User: A phenylalanine on a helix is what catches my eye at this site on a tail assembly chaperone, because it shares the surface with an arginine, a proline and several acids. The chain shown may be only one domain of the protein. I want to learn what a small helical binder needs here.
The target sequence: MAQKKTLDLLKESFDLSKRRKFDVKDDNGNVVVSLYFKAITRADRARATQRAGSDDPLIVSTHMLCQLAEKEDGTKAFHPADFANLQNELPENVLNEIELFLFGVNQNANIDNAKES
The 71-residue starting binder: SLEAEARFIMRAVIEFAREHNVSLKDKFMLRRIGHRFGRELLRALNGGRIDEDRSRRLNAEIDALVEEITQ

The two are predicted to dock like this:
Amino acid sequence: MAQKKTLDLLKESFDLSKRRKFDVKDDNGNVVVSLYFKAITRADRARATQRAGSDDPLIVSTHMLCQLAEKEDGTKAFHPADFANLQNELPENVLNEIELFLFGVNQNANIDNAKES
Amino acid sequence: SLEAEARFIMRAVIEFAREHNVSLKDKFMLRRIGHRFGRELLRALNGGRIDEDRSRRLNAEIDALVEEITQ
């Protein structure tokens, strides 16, 4: 009975339920909201691409955001209908920072948090 | 020209990718970075506004360059 499939061992090792936390801050540094993301699978990207009906990576990225972002309690942070508001009403730099975090970009670079201008 | 702008953006994309450990074979991510940088460039050139038609044409040039480097 102790026989485990290779897939089960991989799932246990990588803790697929573990979430990364991203704090969205206002101009004063106050946290407005916290977003939580599980590890992205290939299926997640495929589903977002299919839903987008477009190969535009900025459109696909925001569909992934709506699909994957969670509140602390594990419920979805955005409704699918929020796509248009995110694209049209959220400042582009804020949306870009959230989406880069979703893809793991800023964390891997370990940028010293210095903002060069 | 759009072609010159796209080549400038691609240099910035490659630098960003190297700095942030983005694979230079990841077509989706390179396109995403390029489209975002393209919007930033066009906004800077047009007083904070973006001509969406010019943005689409610039993105097409960027996509062609990404295709070349990811072959």
What does the starting complex look like?

Expert: Every structure and outcome we discuss is a model's prediction, and no experiment has checked any of it. The phenylalanine is the target's F103, and the binder's F28, M29 and R32 all pack against it. Around them, the binder's D26 pairs with the target's R45, its R31 with D55, and its R39 and R43 with E92. The binder's F16, H20 and V22 lie against the target's V105. This design is the first baseline.

User: Start with D26L+M29L, one mutation in the loop before helix 2 and one near the start of that helix. What happens?

Expert: The pair underperforms the baseline in silico by a wide margin, so the baseline stays. In the baseline, D26 forms a salt bridge with the target's R45, and M29 packs on F103. The model no longer settles on a reliable pose for the double mutant, so its new contacts can't be read. Leucine has no charge to offer R45, which probably hurts, but the step can't separate the two mutations.

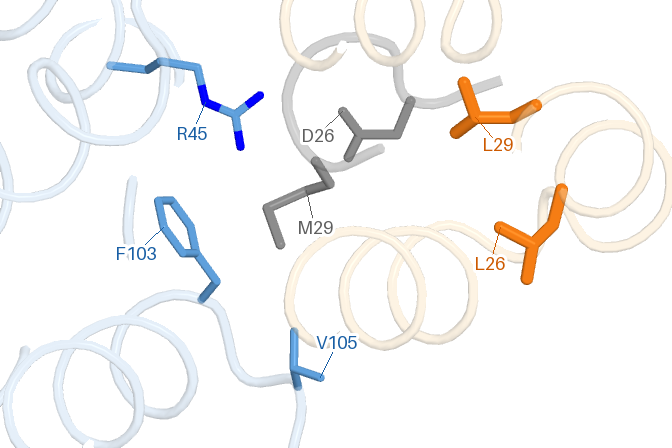
D26L+M29L laid onto the earlier design's pose, with the old side chains in gray, the new ones in orange and the target's R45, F103 and V105 in blue. These views use one predicted model apiece and draw its polar contacts as dashes; a bond that most other predictions lack is treated as absent in the text.

User: Next is I50V, in a binder loop. It only trims a side chain slightly. Does it matter?

Expert: Its predicted effect is negative, and the baseline is unchanged. Neither I50 nor V50 holds a lasting contact with the target, so the interface doesn't explain the drop. The smaller side chain might support the binder's own fold less well, but that is a guess.

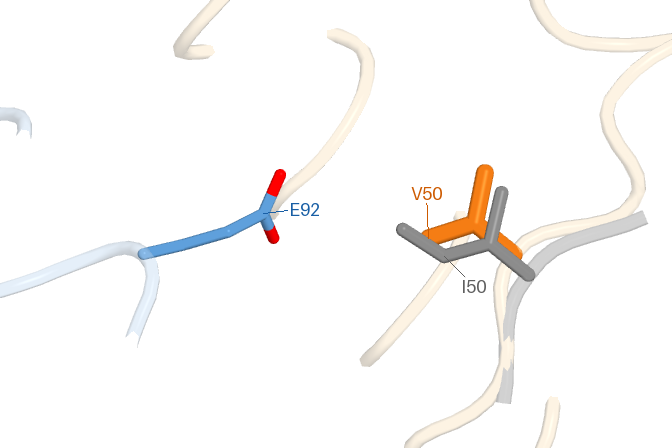
I50V, shown with the target's E92.

User: Now R31A, on helix 2. What does removing that long, charged side chain do?

Expert: Predicted affinity falls sharply, and R31 stays in the baseline. There, R31 forms a salt bridge with the target's D55, hydrogen-bonds to that residue's backbone and packs on P57. Alanine is too short and too plain to replace any of this, which likely accounts for the loss. The mutant's own pose is too uncertain to interpret.

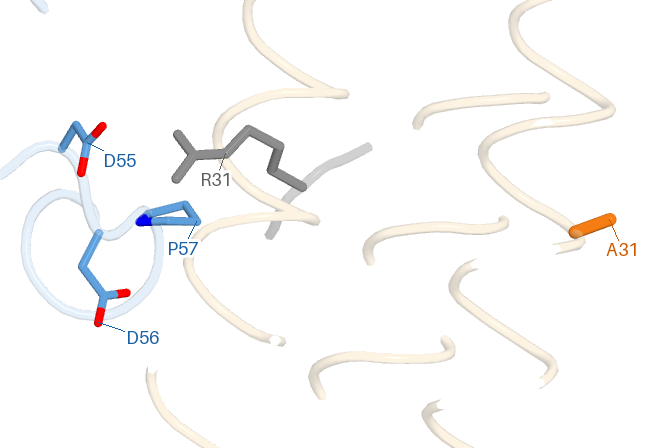
R31A laid onto the earlier design's pose, near the target's D55, D56 and P57.

User: What about V22T+R39K? The first is in the loop between the helices, the second on helix 2, and both look conservative.

Expert: The modelled interaction gets much weaker, so neither mutation is kept. In the baseline, V22 packs on the target's V105 and R39 forms a salt bridge with E92. Threonine is more polar than valine, which may suit V105 less. Lysine keeps the positive charge, so charge alone doesn't explain the size of the drop. With no dependable pose and two mutations made together, the cause stays open.

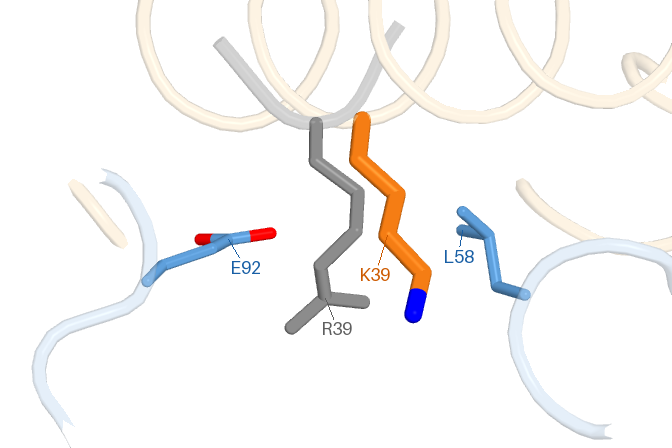
The R39K half of V22T+R39K, with the target's L58 and E92.

User: Then R32Y+A44R, both on helix 2. One swaps a charge for an aromatic ring, the other adds a charge. Which way does it go?

Expert: This pair outperforms the baseline in silico and becomes the new baseline. R32 packed on the target's P57, L58 and F103, hydrogen-bonded to S61 and N96, and paired with E99. Y32 keeps the packing, extends it to S61 and L100, and hydrogen-bonds to E99. A broad, mostly apolar side chain plausibly suits this greasy patch. R44 makes no lasting contact at this stage, though its share of the gain can't be ruled out. The gain comes even though R31 loses its salt bridge with D55.

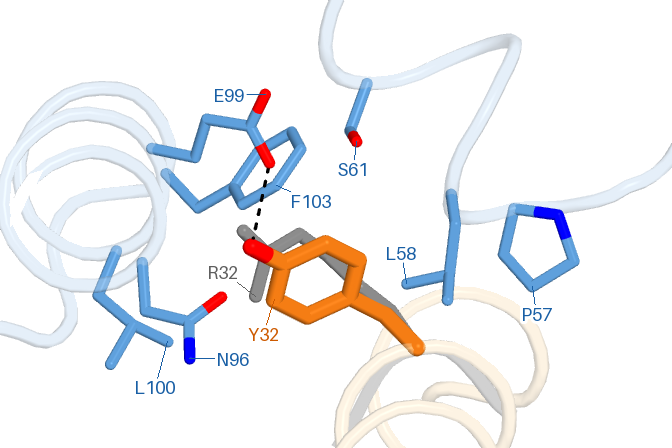
R32Y among the target's P57, L58, S61, N96, E99, L100 and F103.

User: With Y32 and R44 in place, try N21D+F28E, one in the loop and one early in helix 2. What is the result?

Expert: The pair is predicted to diminish binding severely, and the baseline holds. F28 packs on the target's R45, P57, V60 and F103, while N21 has no steady partner. Glutamate could in principle attract R45, but a charged side chain is a poor match for the apolar neighbors, so F28E is the likelier culprit. That is an inference, since the mutations came together and the pose is unreliable.

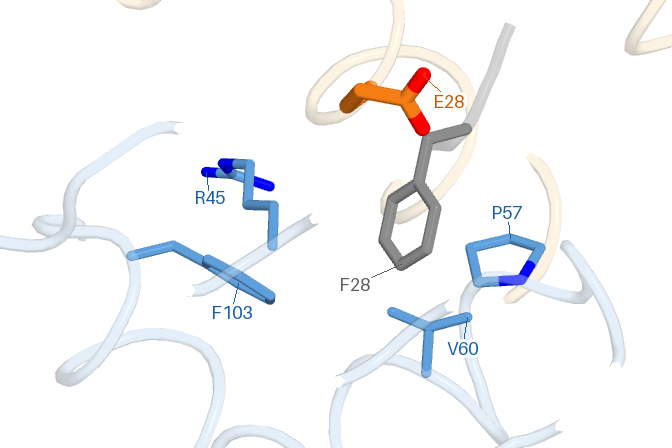
The F28E half of N21D+F28E, near the target's R45, P57, V60 and F103.

User: H20N sits at the end of helix 1. Does a smaller polar side chain help or hurt?

Expert: It is predicted to boost binding, so N20 joins the baseline. Both H20 and N20 pack on the target's V105, so the direct contact hardly changes. Elsewhere, Y32 gains packing on E99 while R36 gives up its contact with L58. These small shifts don't clearly explain the gain.

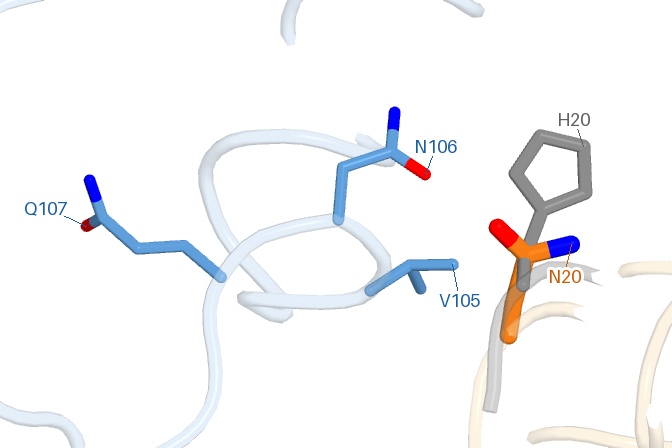
H20N beside the target's V105, N106 and Q107.

User: H35K puts a positive charge on helix 2, with target acids not far away. How does it do?

Expert: It underperforms in silico, and H35 remains. K35 keeps H35's packing on the target's P57 and L58 and even adds a salt bridge with D56. But Y32 loses its packing on E99, and R36 its packing on L100. Perhaps the new charge pair doesn't repay those losses; an extra salt bridge isn't automatically a gain.

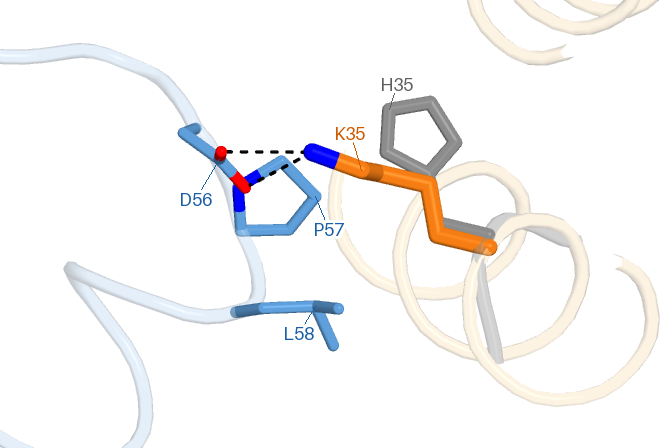
H35K, with the old binder laid onto the new pose, near the target's D56, P57 and L58.

User: M29E raises a similar question on the same helix, since the target's R45 is within reach. Is it a better bet?

Expert: No, predicted affinity falls here too, and M29 stays. E29 does form a salt bridge with R45, but the packing of M29 on the target's F103 is gone. F28 gains a contact with S61 and Y32 a hydrogen bond to N96, yet the balance is still unfavorable. Trading an apolar partner for a charged one beside an aromatic ring is the likely cost.

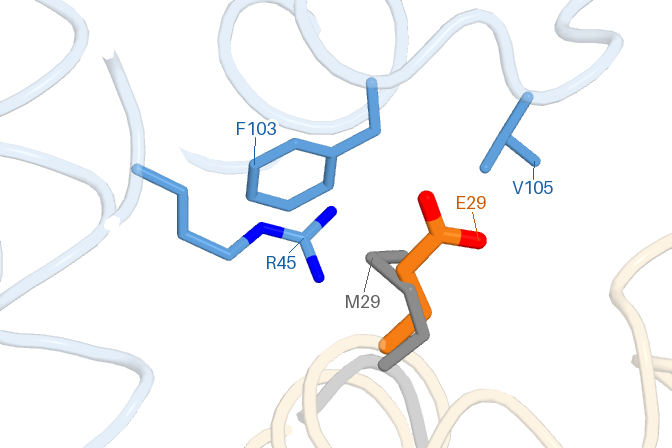
M29E with the target's R45, F103 and V105.

User: R36M+E40Q removes two opposite charges from helix 2. What does the model make of that?

Expert: The predicted effect is positive, and both mutations enter the baseline. R36 packed on the target's N96 and L100; M36 keeps those contacts and adds A109. E40 had no steady contact, whereas the side chain of Q40 hydrogen-bonds to the backbone of A109 and I111. Y32 also gains a hydrogen bond to N96. An apolar side chain by L100 and A109, and a neutral polar one by exposed backbone, both make sense, but the step doesn't show which matters more.

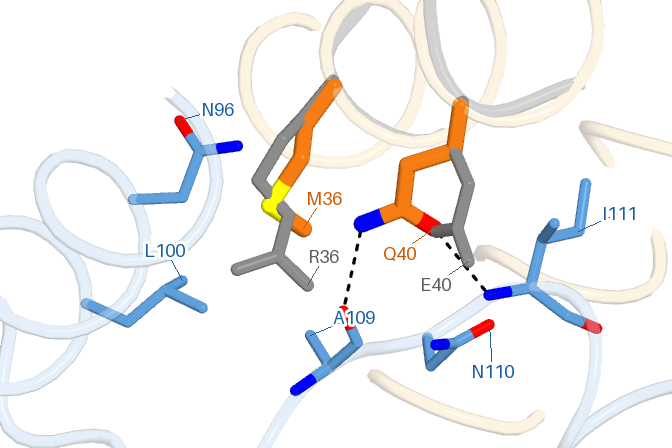
R36M+E40Q, with the old binder laid onto the new pose, near the target's N96, L100, A109, N110 and I111.

User: E19M is on helix 1. Does losing that negative charge register?

Expert: Hardly: the prediction comes out level with the baseline, which keeps E19. Both side chains only graze the target's Q107, so there is little at this position to gain or lose.

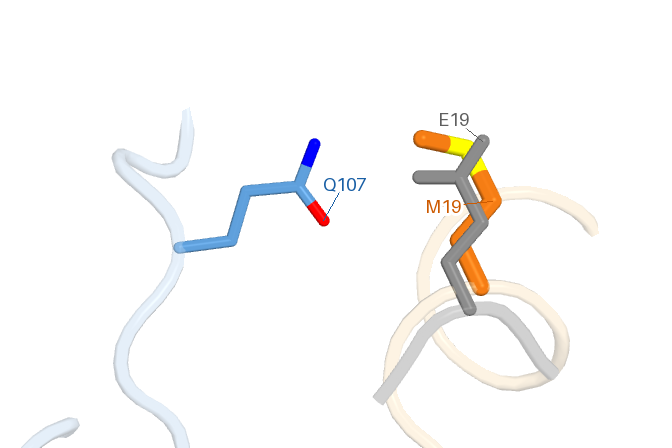
E19M beside the target's Q107.

User: R39V+R43V replaces two arginines on helix 2 with valine. Where does that land?

Expert: The modelled interaction gets weaker, so both arginines stay. Each forms a salt bridge with the target's E92, and R39 also packs on it. V39 makes only slight contact with L58 and E92, and V43 has no steady contact. Y32 also loses its hydrogen bond to N96 and its packing on E99. Leaving E92 without a positive partner is the probable reason, though the pair doesn't rank one arginine above the other.

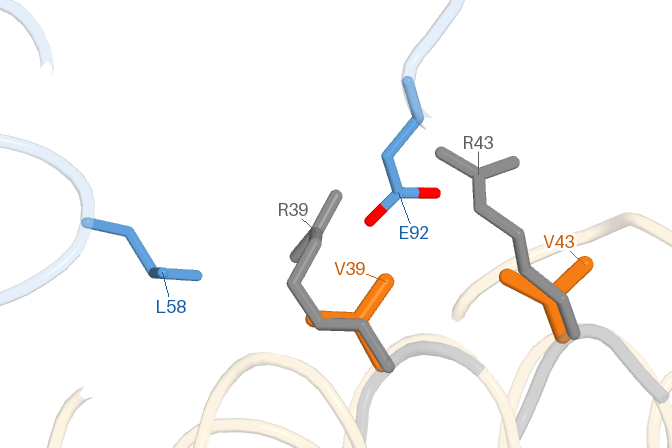
R39V+R43V near the target's L58 and E92.

User: F37Y adds just a hydroxyl to a ring on helix 2. Any difference?

Expert: No real change is predicted, and F37 is retained. Both rings pack on the target's A109, N110 and I111, which fits the level result. Q40 picks up a contact with N110, without a visible benefit.

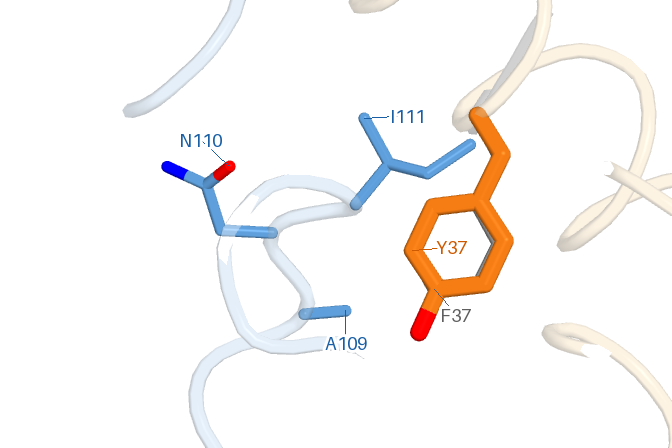
F37Y against the target's A109, N110 and I111.

User: D26E returns to the loop position facing R45, this time keeping the charge. What does that do?

Expert: It performs on a par with the baseline in silico, and D26 stays. Aspartate and glutamate both form the salt bridge with the target's R45, so the negative charge seems to matter more than the side chain's length.

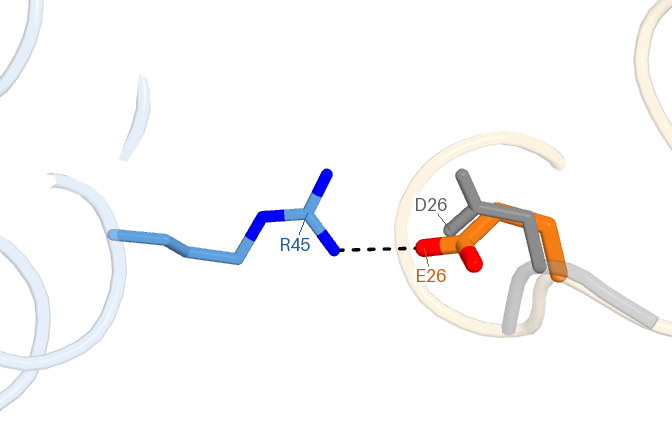
D26E facing the target's R45.

User: F16G+R31Q combines a helix 1 mutation with another look at position 31. How does it fare?

Expert: It is predicted to diminish binding, and the baseline is unchanged. F16 packs on the target's V105 and A109, and glycine, with no side chain, loses both contacts. Q31 still packs on P57 but drops R31's hydrogen bond to the backbone of D55. N20 gains a hydrogen bond to the backbone of Q107, while Y32 and M36 lose contacts. Both mutations remove something useful, so the blame can't be divided.

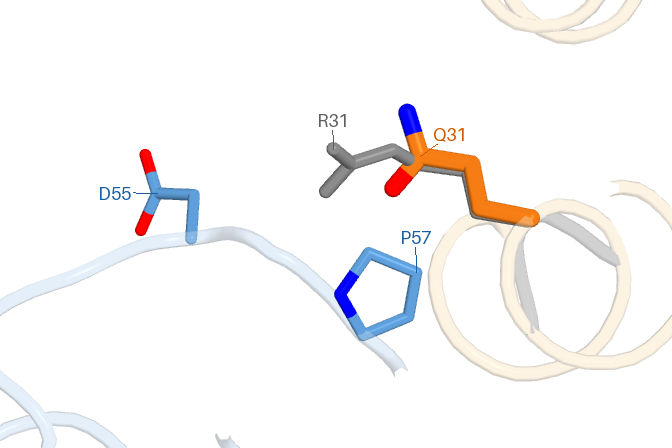
The R31Q half of F16G+R31Q, near the target's D55 and P57.

User: And Y32L, which swaps the newer aromatic ring for a smaller apolar side chain?

Expert: The two are nearly indistinguishable by prediction, so Y32 is kept. L32 still packs on the target's P57, L58, S61 and F103, but loses the contacts with E99 and L100 and the hydrogen bonds to N96 and E99. F16 and Q40 gain contacts elsewhere, which may compensate. The shared apolar packing seems to matter more here than the ring or its hydroxyl.

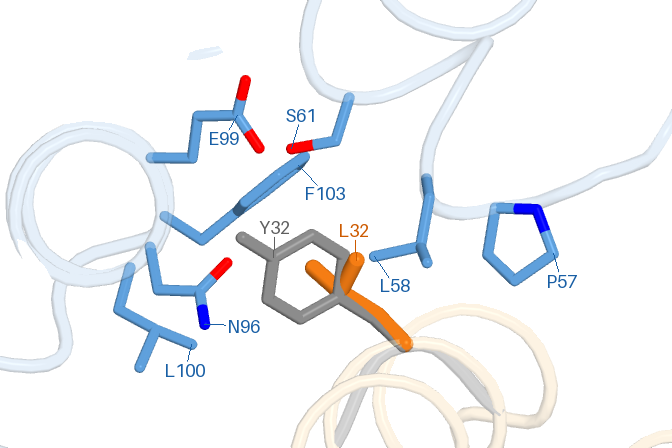
Y32L among the target's P57, L58, S61, N96, E99, L100 and F103.

User: Which design comes out on top, and what should I take from it?

Expert: The best is the baseline carrying H20N, R32Y, R36M, E40Q and A44R, predicted to be far stronger than the start. In its modelled complex, R44 now forms a salt bridge with the target's D112.
The final binder sequence: SLEAEARFIMRAVIEFARENNVSLKDKFMLRYIGHMFGRQLLRRLNGGRIDEDRSRRLNAEIDALVEEITQ

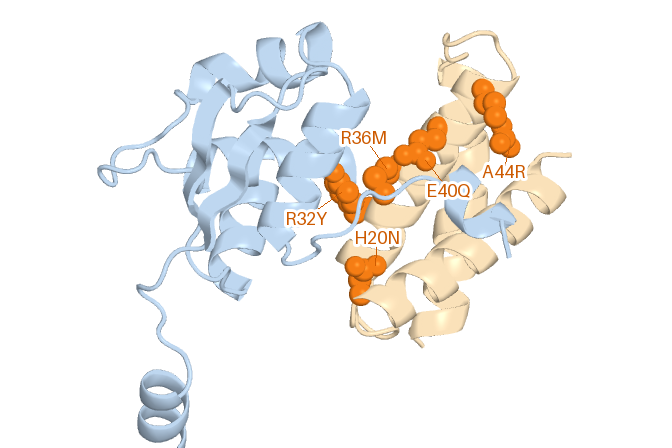
The whole final complex, with the target in pale blue, the binder in pale orange and the side chains that differ from the start as orange spheres.

User: So what does this target want from a binder?

Expert: The predictions favor an apolar core along helix 2, with charges placed around it. Near the target's P57, L58 and F103, position 32 does well with tyrosine or leucine, and position 29 prefers methionine to glutamate. F28 probably belongs to the same core, though its replacement was tested only alongside N21D. Position 37 accepts either phenylalanine or tyrosine against A109 and I111.

Around that core, R45 wants a negative partner, and aspartate or glutamate at 26 serves equally well. Keep R31 by D55 and P57, since alanine there is very costly. Keep arginines at 39 and 43 for E92, bearing in mind that they were replaced by valine only as a pair. M36 and Q40 look good together near A109, but their separate value is unknown, as is that of F16 by V105.

Avoid putting a charge into the apolar core just to win a salt bridge: M29E gained one and still lost ground. H35K shows that even a new charge pair that leaves the local packing intact can come with a worse prediction. And I50V is a reminder that a position with no steady target contact can still matter, for reasons the interface doesn't reveal.